Mutating a minibinder against a bacterial HMA domain

The target is a bacterial protein containing an HMA (heavy-metal-associated) domain. Its site combines parts of its helices with neighbouring loops and is rich in glycine, so much of what it offers a partner is backbone.

The target sequence: MADAYKVDGMTCGGCARSVSNAIIKAAPDAAVTVDLATGTVLVDGGIPAELVRQAVETAGFDFGGVAG

The starting binder, a helical design of 93 residues: SISPRELADWIIRAIEGSEDFEEVVEIVDEYEAMGRKSGYKSFLLAIVNLVMDDEDVREAQKHIKRFSEKELREVAERVIKEVKELRRRRANQ

Predicted starting complex, target first:
């Protein structure tokens, strides 16, 4: 079941890759999809929200919490 | 602590030494195509995350997060200028 998160500050494909790579580094089995238009990051694989938050902030972006 | 000019020079040297120049160019082109003069932090984060080692990324991020919007603009504009110059030189080879 995929979980959706808001991430502020992503303005380009490079930003999306930075966030995705940080999440996969923390959880190698995760599947990550980024929607730049909405600033939404979908993470599949049952990854704890706190791990996602830490990965996002390690990439330098602002974690906006659980979407929806 | 480093100045905006020093951070820009560091980023530029990282770009010059990286294997990722074409992706750097894509990031620059996308940022300019959006026409925004804000969002410099996001732009700089994307660049440093791509071209620097993990230890250097952490240090560069500290400066990017501490700088004012004016300082971030100074860094970003210098980086963009130098990437375009590098692109021009490489395109002429």
């Amino acid at each position: 079941m995929a979980d959706a998160y808001k991430v502020d500050g992503m303005t380009c494909g490079g930003c999306a890759r930075s966030v995705s790579n940080a999440i996969i580094k923390a959880a190698p089995d995760a599947a990550v999809t980024v929607d730049l238009a909405t600033g939404t990051v979908l993470v599949d694989g049952g990854i704890p929200a706190e791990l996602v938050r830490q990965a996002v902030e390690t990439a330098g972006f602002d974690f906006g919490g659980v979407a929806g | 602590s480093i100045s905006p000019r020093e951070l820009a020079d560091w980023i530029i040297r990282a770009i010059e030494g990286s294997e990722d120049f074409e992706e750097v160019v894509e990031i620059v082109d996308e940022y300019e195509a959006m026409g925004r003069k804000s969002g410099y932090k996001s732009f700089l984060l994307a660049i440093v995350n791509l071209v620097m080692d993990d230890e250097d990324v952490r240090e560069a991020q500290k400066h990017i997060k501490r700088f004012s919007e004016k300082e971030l603009r100074e860094v970003a504009e210098r980086v963009i200028k130098e990437v375009k110059e590098l692109r021009r030189r490489r395109a002429n080879q």

At the start, the binder's second helix runs past target Thr11 to Gly14 and Arg17. The third sets Ser42 against target Gly9 and Thr11, Leu45 against Gly60 and Phe61, Ala46 against Gly14 and Cys15, and Asn49 against Ser18 and Ala59. The fourth reaches target Lys25, Thr58 and Gly60.

All structures and changes in binding described here are computed, not measured. Each step mutates the running best and is compared with it. Mutated residues always belong to the binder.

The first step changes Gln61 to Ile, and the design ranks better. The glutamine, on the fourth helix, hydrogen-bonds to the backbone of target Thr58. Isoleucine gives that up to lie against target Ala59 and Gly60, and binder Asn49 also settles against Ala59. Nonpolar cover for these small residues seems worth more than the hydrogen bond. Ile61 is carried forward.

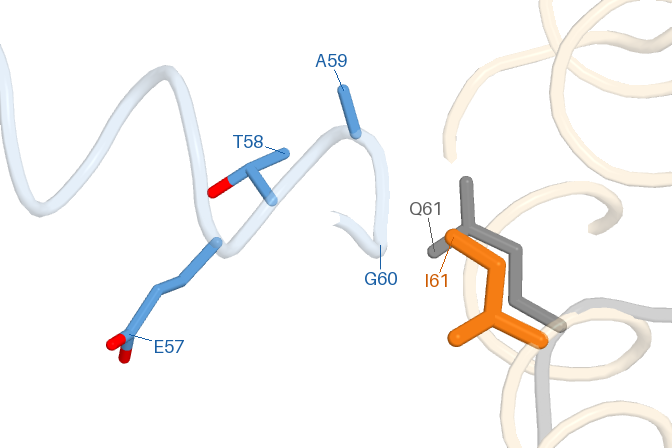
Gln61 to Ile, with the old side chain gray, the new one orange and target Glu57, Thr58, Ala59 and Gly60 blue. Each close-up shows one of several predicted models, with close polar atoms joined by dashes; the discussion ignores those that don't recur across predictions.

Ala46 to Ser together with Lys65 to Arg lowers predicted affinity. Ala46 had rested on target Gly14 and Cys15, and Lys65 on target Gly60, but the variant cannot be placed reliably. A hydroxyl may be unwelcome in the alanine's close fit, though the arginine could equally be responsible. Neither is kept.

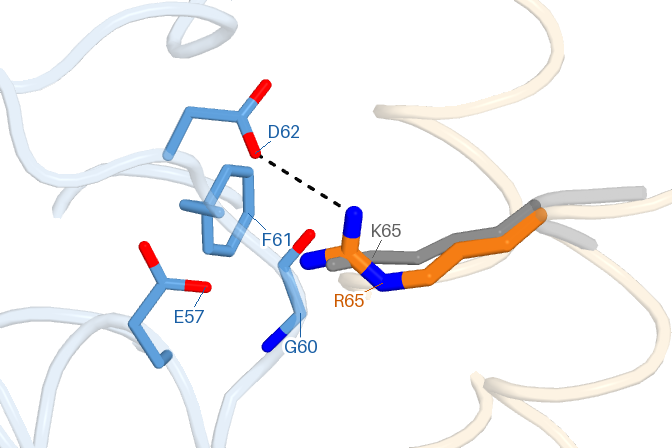
Lys65 to Arg beside target Glu57, Gly60, Phe61 and Asp62.

With Glu30 to Asp and Met34 to Ser, the modelled interaction gets weaker. Glu30 had lain along target Cys12 and Gly13, hydrogen-bonding to the backbone of Gly13 and Gly14, while Met34 covered target Thr11 and Cys12. Neither replacement holds a contact, and binder Ser42 loses its packing against Thr11. The shorter side chains probably cannot reach from the second helix, and both are dropped.

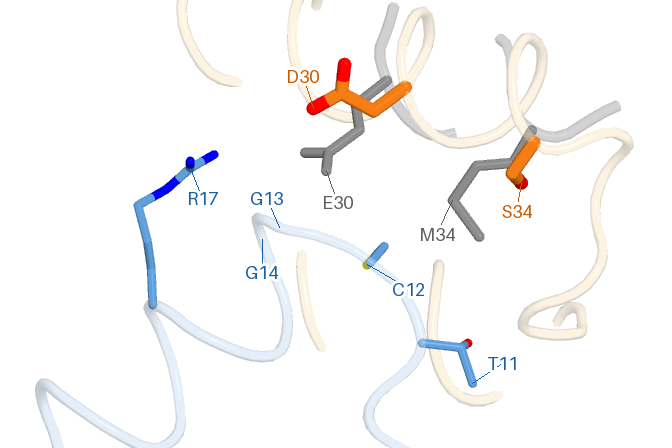
Glu30 to Asp and Met34 to Ser, with target Thr11 through Gly14 and Arg17.

Next come Leu50 to Asp and Lys62 to Arg, which are expected to enhance affinity. Neither position has a lasting target contact before or after. Elsewhere, binder Glu26 and Glu30 gain salt bridges to target Arg17, while Ile27 eases off target Gly14 and Glu30 lets go of target Cys12 and Gly13. The added negative charge may favor the arginine's approach, but any such effect is indirect. Both mutations join the running best.

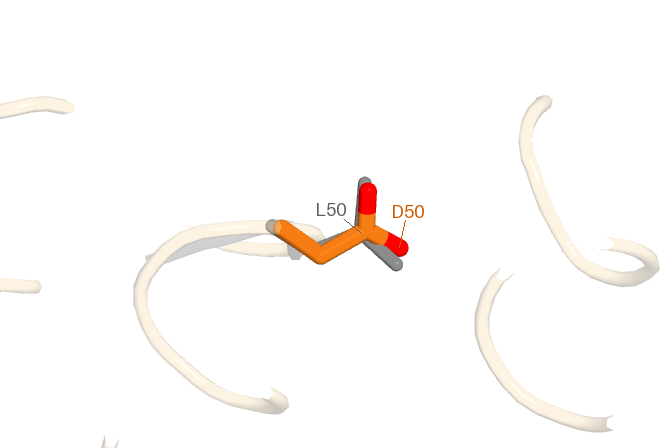
Leu50 to Asp, with no target residue near enough to draw.

Glu23 to Asn with Ile27 to Thr raises predicted affinity, and the pair is kept. Position 23 gives up its salt bridge to target Arg17 but stays against it, and Thr27 hydrogen-bonds to that arginine, which isoleucine only grazed. Binder Asp50 takes over the salt bridge from Glu26 and Glu30. Glu30 returns to target Cys12 and exchanges its backbone bond at Gly14 for one at Gly13. The benefit plausibly lies in this whole rearrangement.

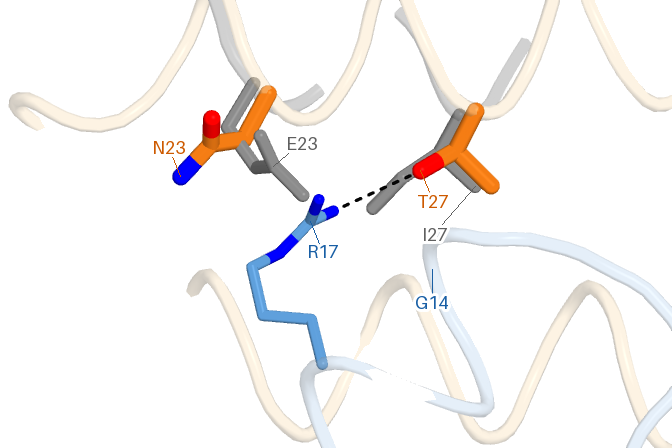
Glu23 to Asn and Ile27 to Thr beside target Gly14 and Arg17.

Changing Gly39 to Ala leaves the ranking about the same. The new methyl group, in a binder loop, meets target Thr11 where glycine made no regular contact. That small addition appears to count for little, and the running best keeps its glycine.

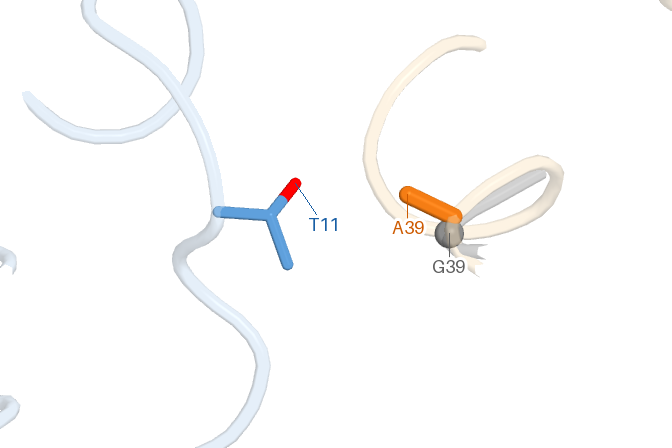
Gly39 to Ala next to target Thr11.

Asp9 to Glu makes no appreciable difference to predicted affinity. The position is on the first helix, neither residue engages the target, and the charge is conserved. The mutation is not retained.

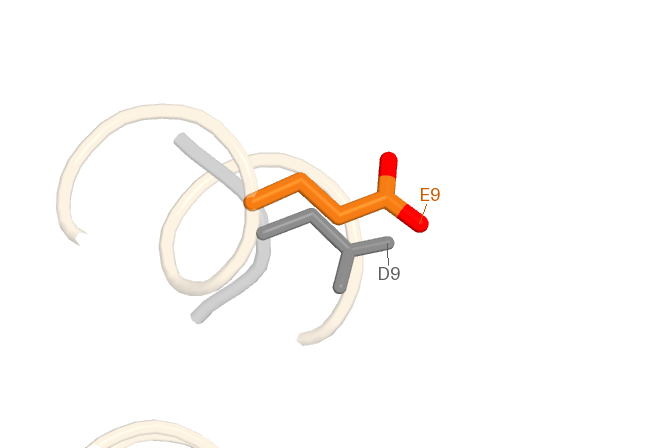
Asp9 to Glu, with no target residue within drawing range.

After Asp20 to Glu and His63 to Leu, the design is about as likely to bind, by the model. These positions, in a loop and on the fourth helix respectively, stay out of the interface in both versions. The running best is unchanged.

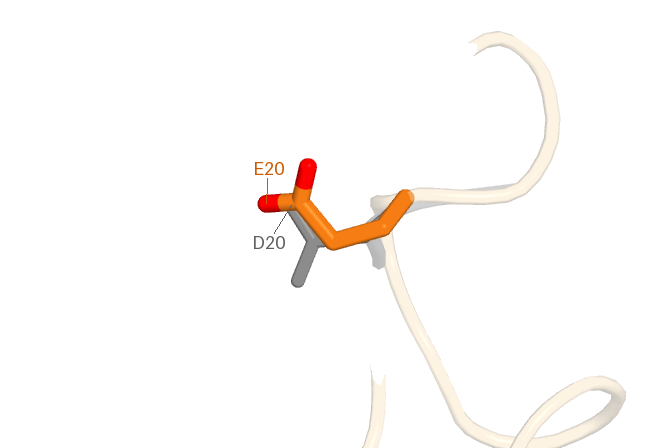
Asp20 to Glu, with the target too distant to appear.

Thr27 to Trp combined with Met34 to Thr ranks far worse and is discarded. Tryptophan lies against target Gly14 and Arg17, but the threonine's hydrogen bond to Arg17 goes, as does binder Asn23's contact with it. Thr34 loses the methionine's light touch on target Thr11 and Cys12. The bulky ring may disturb the polar setting of the arginine, although its effect cannot be separated from the change at 34.

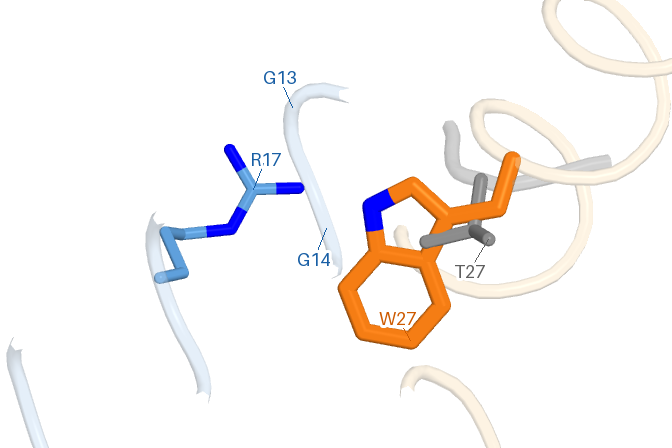
Thr27 to Trp with target Gly13, Gly14 and Arg17.

Tyr31 to Phe and Val57 to Ala together strengthen the modelled interaction. One removes a hydroxyl from the second helix and the other trims a side chain on the fourth. Neither position holds on to the target before or after, so the contacts do not explain the gain. Both are carried forward.

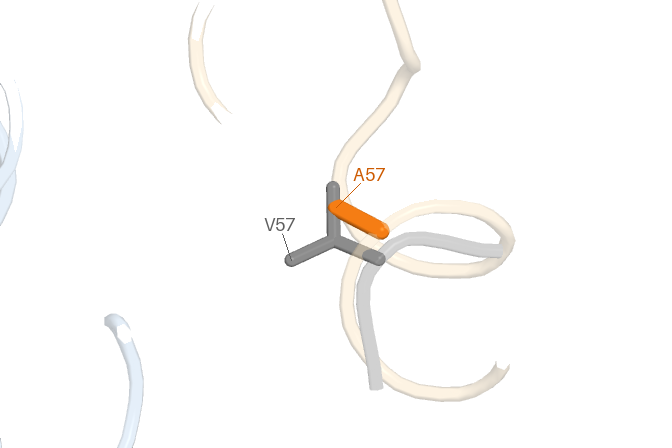
Val57 to Ala, with no target residue close enough to show.

Thr27 to Glu with Ile61 to Tyr is expected to reduce affinity sharply. Thr27 had been just brushing target Gly14 and Arg17, and Ile61 had covered target Ala59 and Gly60. The variant has no dependable bound arrangement, so new contacts cannot be read. Tyrosine may be too large for the isoleucine's place, or glutamate may crowd the acids already near Arg17. The pair is dropped.

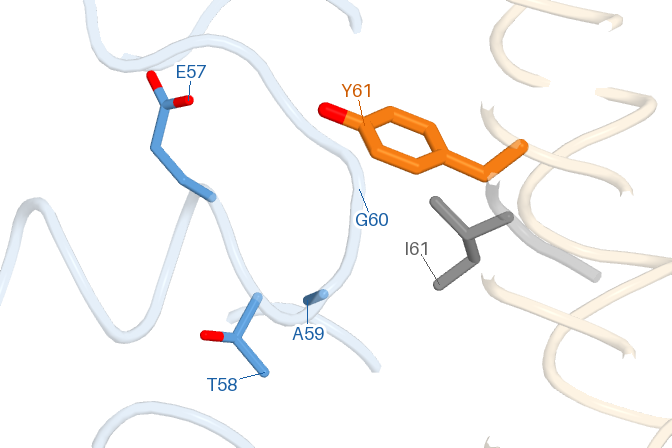
Ile61 to Tyr beside target Glu57 through Gly60.

Mutating Leu45 to Tyr and Ala46 to Ser makes the design much less likely to bind, by the model. Tyr45 keeps the leucine's partners, target Gly60 and Phe61. Ser46 stays on target Gly14 and swaps packing against Cys15 for a hydrogen bond to its backbone. Binder Ser38 and Lys65 add hydrogen bonds to target Thr11 and Gly60, while Asn49 loses its packing against target Ala59. The new bonds apparently do not repay the loss of a snug nonpolar fit, perhaps because polar groups must shed water to form them. Neither mutation is kept.

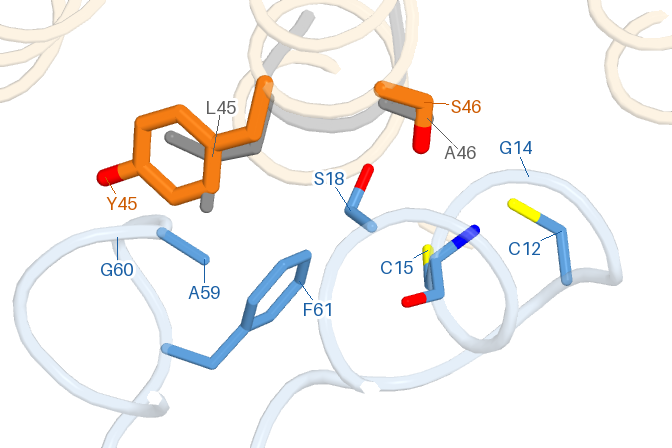
Leu45 to Tyr and Ala46 to Ser among target Gly14, Cys15, Ala59, Gly60 and Phe61.

For Asn49 to Met with Lys65 to Leu, predicted affinity is far lower. Asn49 had fitted against target Ser18 and Ala59, hydrogen-bonding to the latter's backbone, and Lys65 had leaned on target Gly60. The variant's position on the target is uncertain. Methionine cannot donate the amide's hydrogen bond, which is one plausible cause. The running best stands.

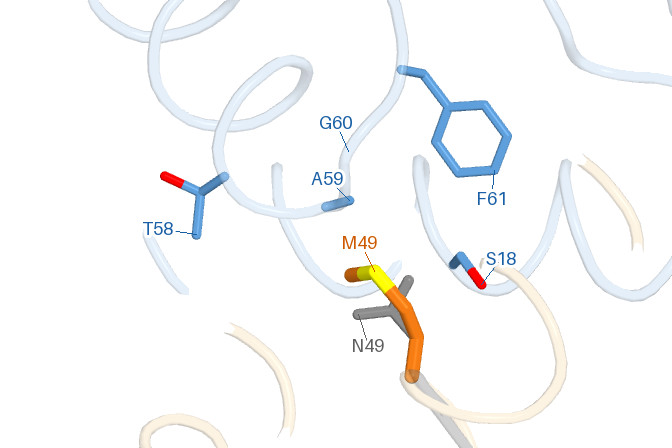
Asn49 to Met, laid onto the earlier design's pose, with target Ser18 and Thr58 through Phe61.

Glu30 to Asp plus Asn49 to Arg ranks far worse and is set aside. No trustworthy complex emerges to replace the one in which Glu30 held target Cys12 and Gly13 and Asn49 held target Ser18 and Ala59. Aspartate may again fall short, and arginine is probably too long for the asparagine's space.

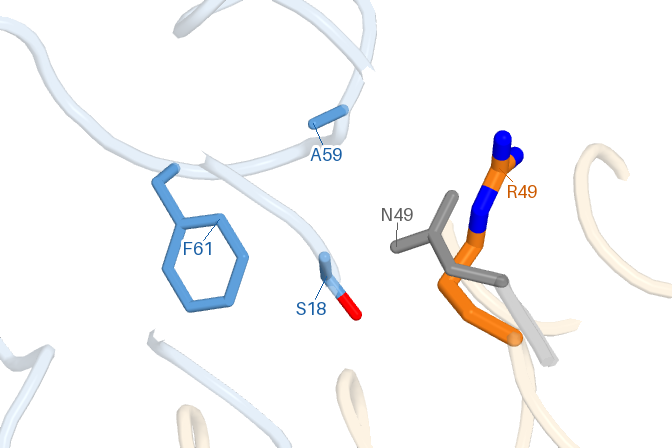
Asn49 to Arg with target Ser18, Ala59 and Phe61.

With Asn23 to Val and Ala46 to Tyr, the modelled interaction becomes much weaker. The original residues touched target Arg17 and target Gly14 and Cys15, respectively, and the variant finds no convincing placement. A phenol ring is unlikely to fit where a methyl group meets the target helix, though valine may contribute too. Both are rejected.

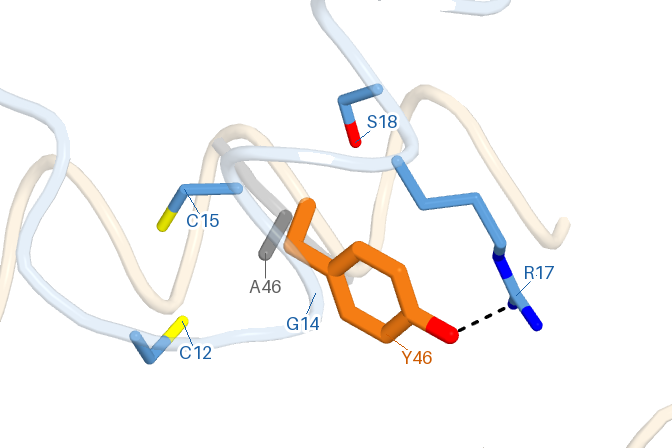
Ala46 to Tyr amid target Cys12, Gly14, Cys15, Arg17 and Ser18.

Glu30 to Ser and Asn49 to Tyr bring a large fall in predicted affinity. They remove the side chains that bonded to the backbone of target Gly13 and Ala59, and the binding geometry becomes unreliable, so neither is retained. Every replacement of Asn49 so far has been bulkier and has fared badly, but always alongside another interface mutation.

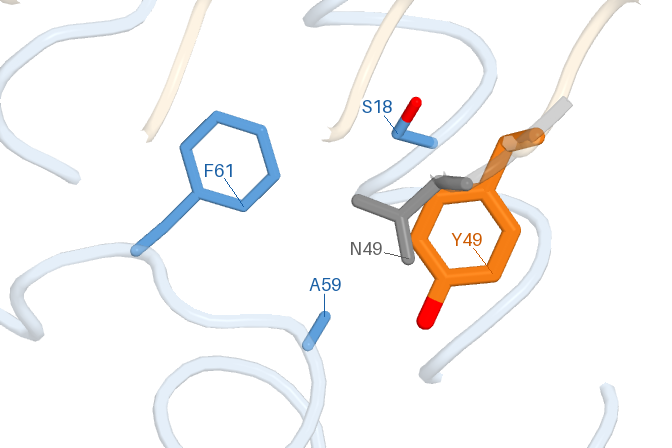
Asn49 to Tyr near target Ser18, Ala59 and Phe61.

The step combining Asn23 to Thr and Met34 to Trp ranks far worse. Thr23 only skims target Arg17, against which asparagine had rested, and Trp34 fails to keep the methionine's contact with target Thr11. Serine, threonine and tryptophan all lose that contact, suggesting that it takes a long, flexible side chain. The pair is not kept.

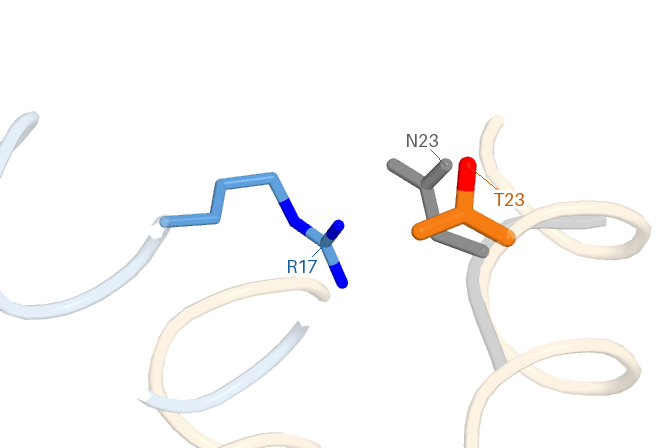
Asn23 to Thr beside target Arg17.

Ser42 to Thr with Asp54 to Ser is expected to reduce affinity greatly. Ser42 had bonded to the backbone of target Gly9 and sat against Thr11, whereas threonine makes only glancing contact with these and with target Cys15 and Phe61. Ser54 still meets target Lys25, but through a hydrogen bond instead of a salt bridge. Crowding by the extra methyl, loss of the charge pair, or both could be responsible. Both mutations are dropped.

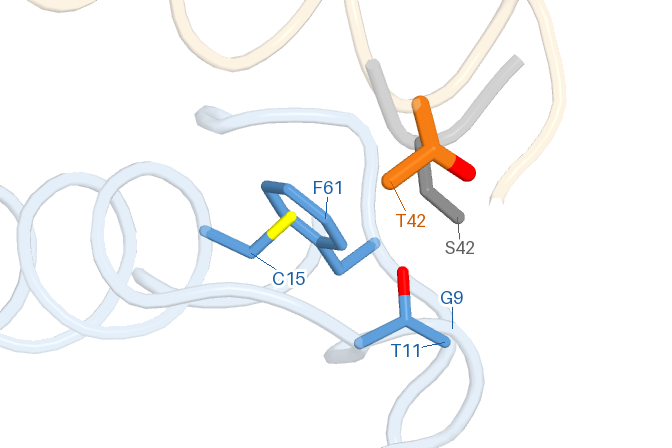
Ser42 to Thr with target Gly9, Thr11, Cys15 and Phe61.

Gly39 to Ala, now paired with Tyr40 to Pro, makes the design more likely to bind, by the model. Ala39 adds a faint contact with target Thr11, and position 40 has no lasting contact as either residue. Since Ala39 alone changed little in an earlier background, the proline or the combination probably matters. Proline often suits the start of a helix and may steady the third one here. Both are kept.

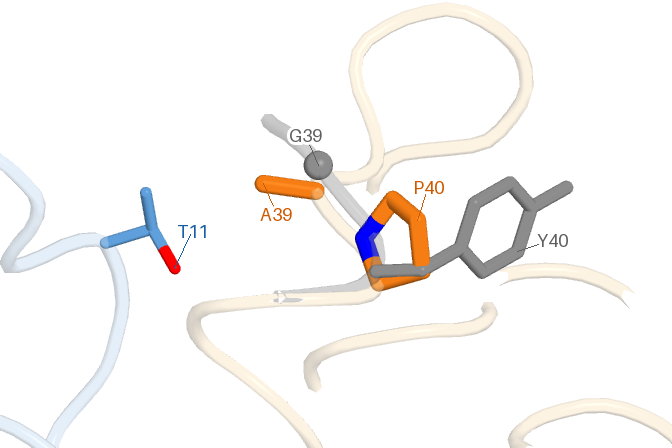
Gly39 to Ala and Tyr40 to Pro near target Thr11.

That design is the overall best. It ranks far better than the start, has a confidently predicted interface, and carries Glu23 to Asn, Ile27 to Thr, Tyr31 to Phe, Gly39 to Ala, Tyr40 to Pro, Leu50 to Asp, Val57 to Ala, Gln61 to Ile and Lys62 to Arg.

Its sequence: SISPRELADWIIRAIEGSEDFENVVETVDEFEAMGRKSAPKSFLLAIVNDVMDDEDAREAIRHIKRFSEKELREVAERVIKEVKELRRRRANQ

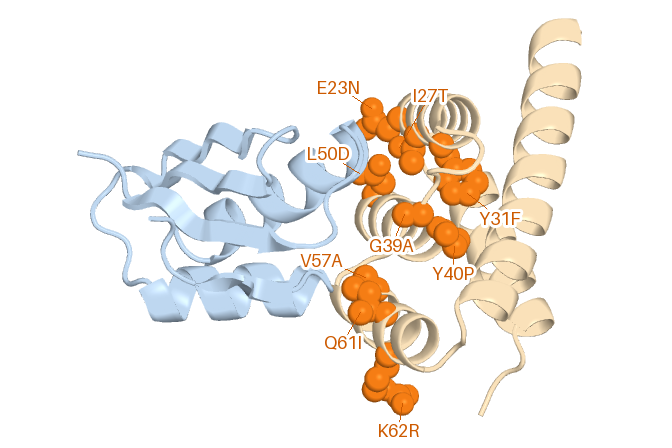
The whole final complex, with the target pale blue, the binder pale orange and side chains that differ from the start as orange spheres.

The predictions favor a binder whose third helix fits closely with modest side chains: Ser42 at target Gly9 and Thr11, Leu45 on Gly60 and Phe61, Ala46 on Gly14 and Cys15, and Asn49 between Ser18 and Ala59, bonding to backbone. Beside these, they favor aliphatic Ile61 over target Ala59 and Gly60, the only gain traced to a single mutation, with Lys65 also resting on Gly60. From the second helix, reach appears to matter, with Glu30 extending to target Cys12 and the Gly13 backbone, and Met34 to target Thr11.

The target's positive charges are best met, in these models, by binder Asp50 at Arg17 and Asp54 at Lys25, with small polar Asn23 and Thr27 near the arginine. Changes with little direct contact, such as Ala39 with Pro40, can also help.

The predictions argue against added bulk at binder positions 27, 45, 46, 49 and 61, a hydroxyl at 46, branching at 42, shorter side chains at 30 and 34, a large ring at 34, and loss of the charge at 54. These cautions come from paired mutations, so each is an inference. Together they suggest that this flat, backbone-rich site rewards close fit more than larger side chains or additional hydrogen bonds.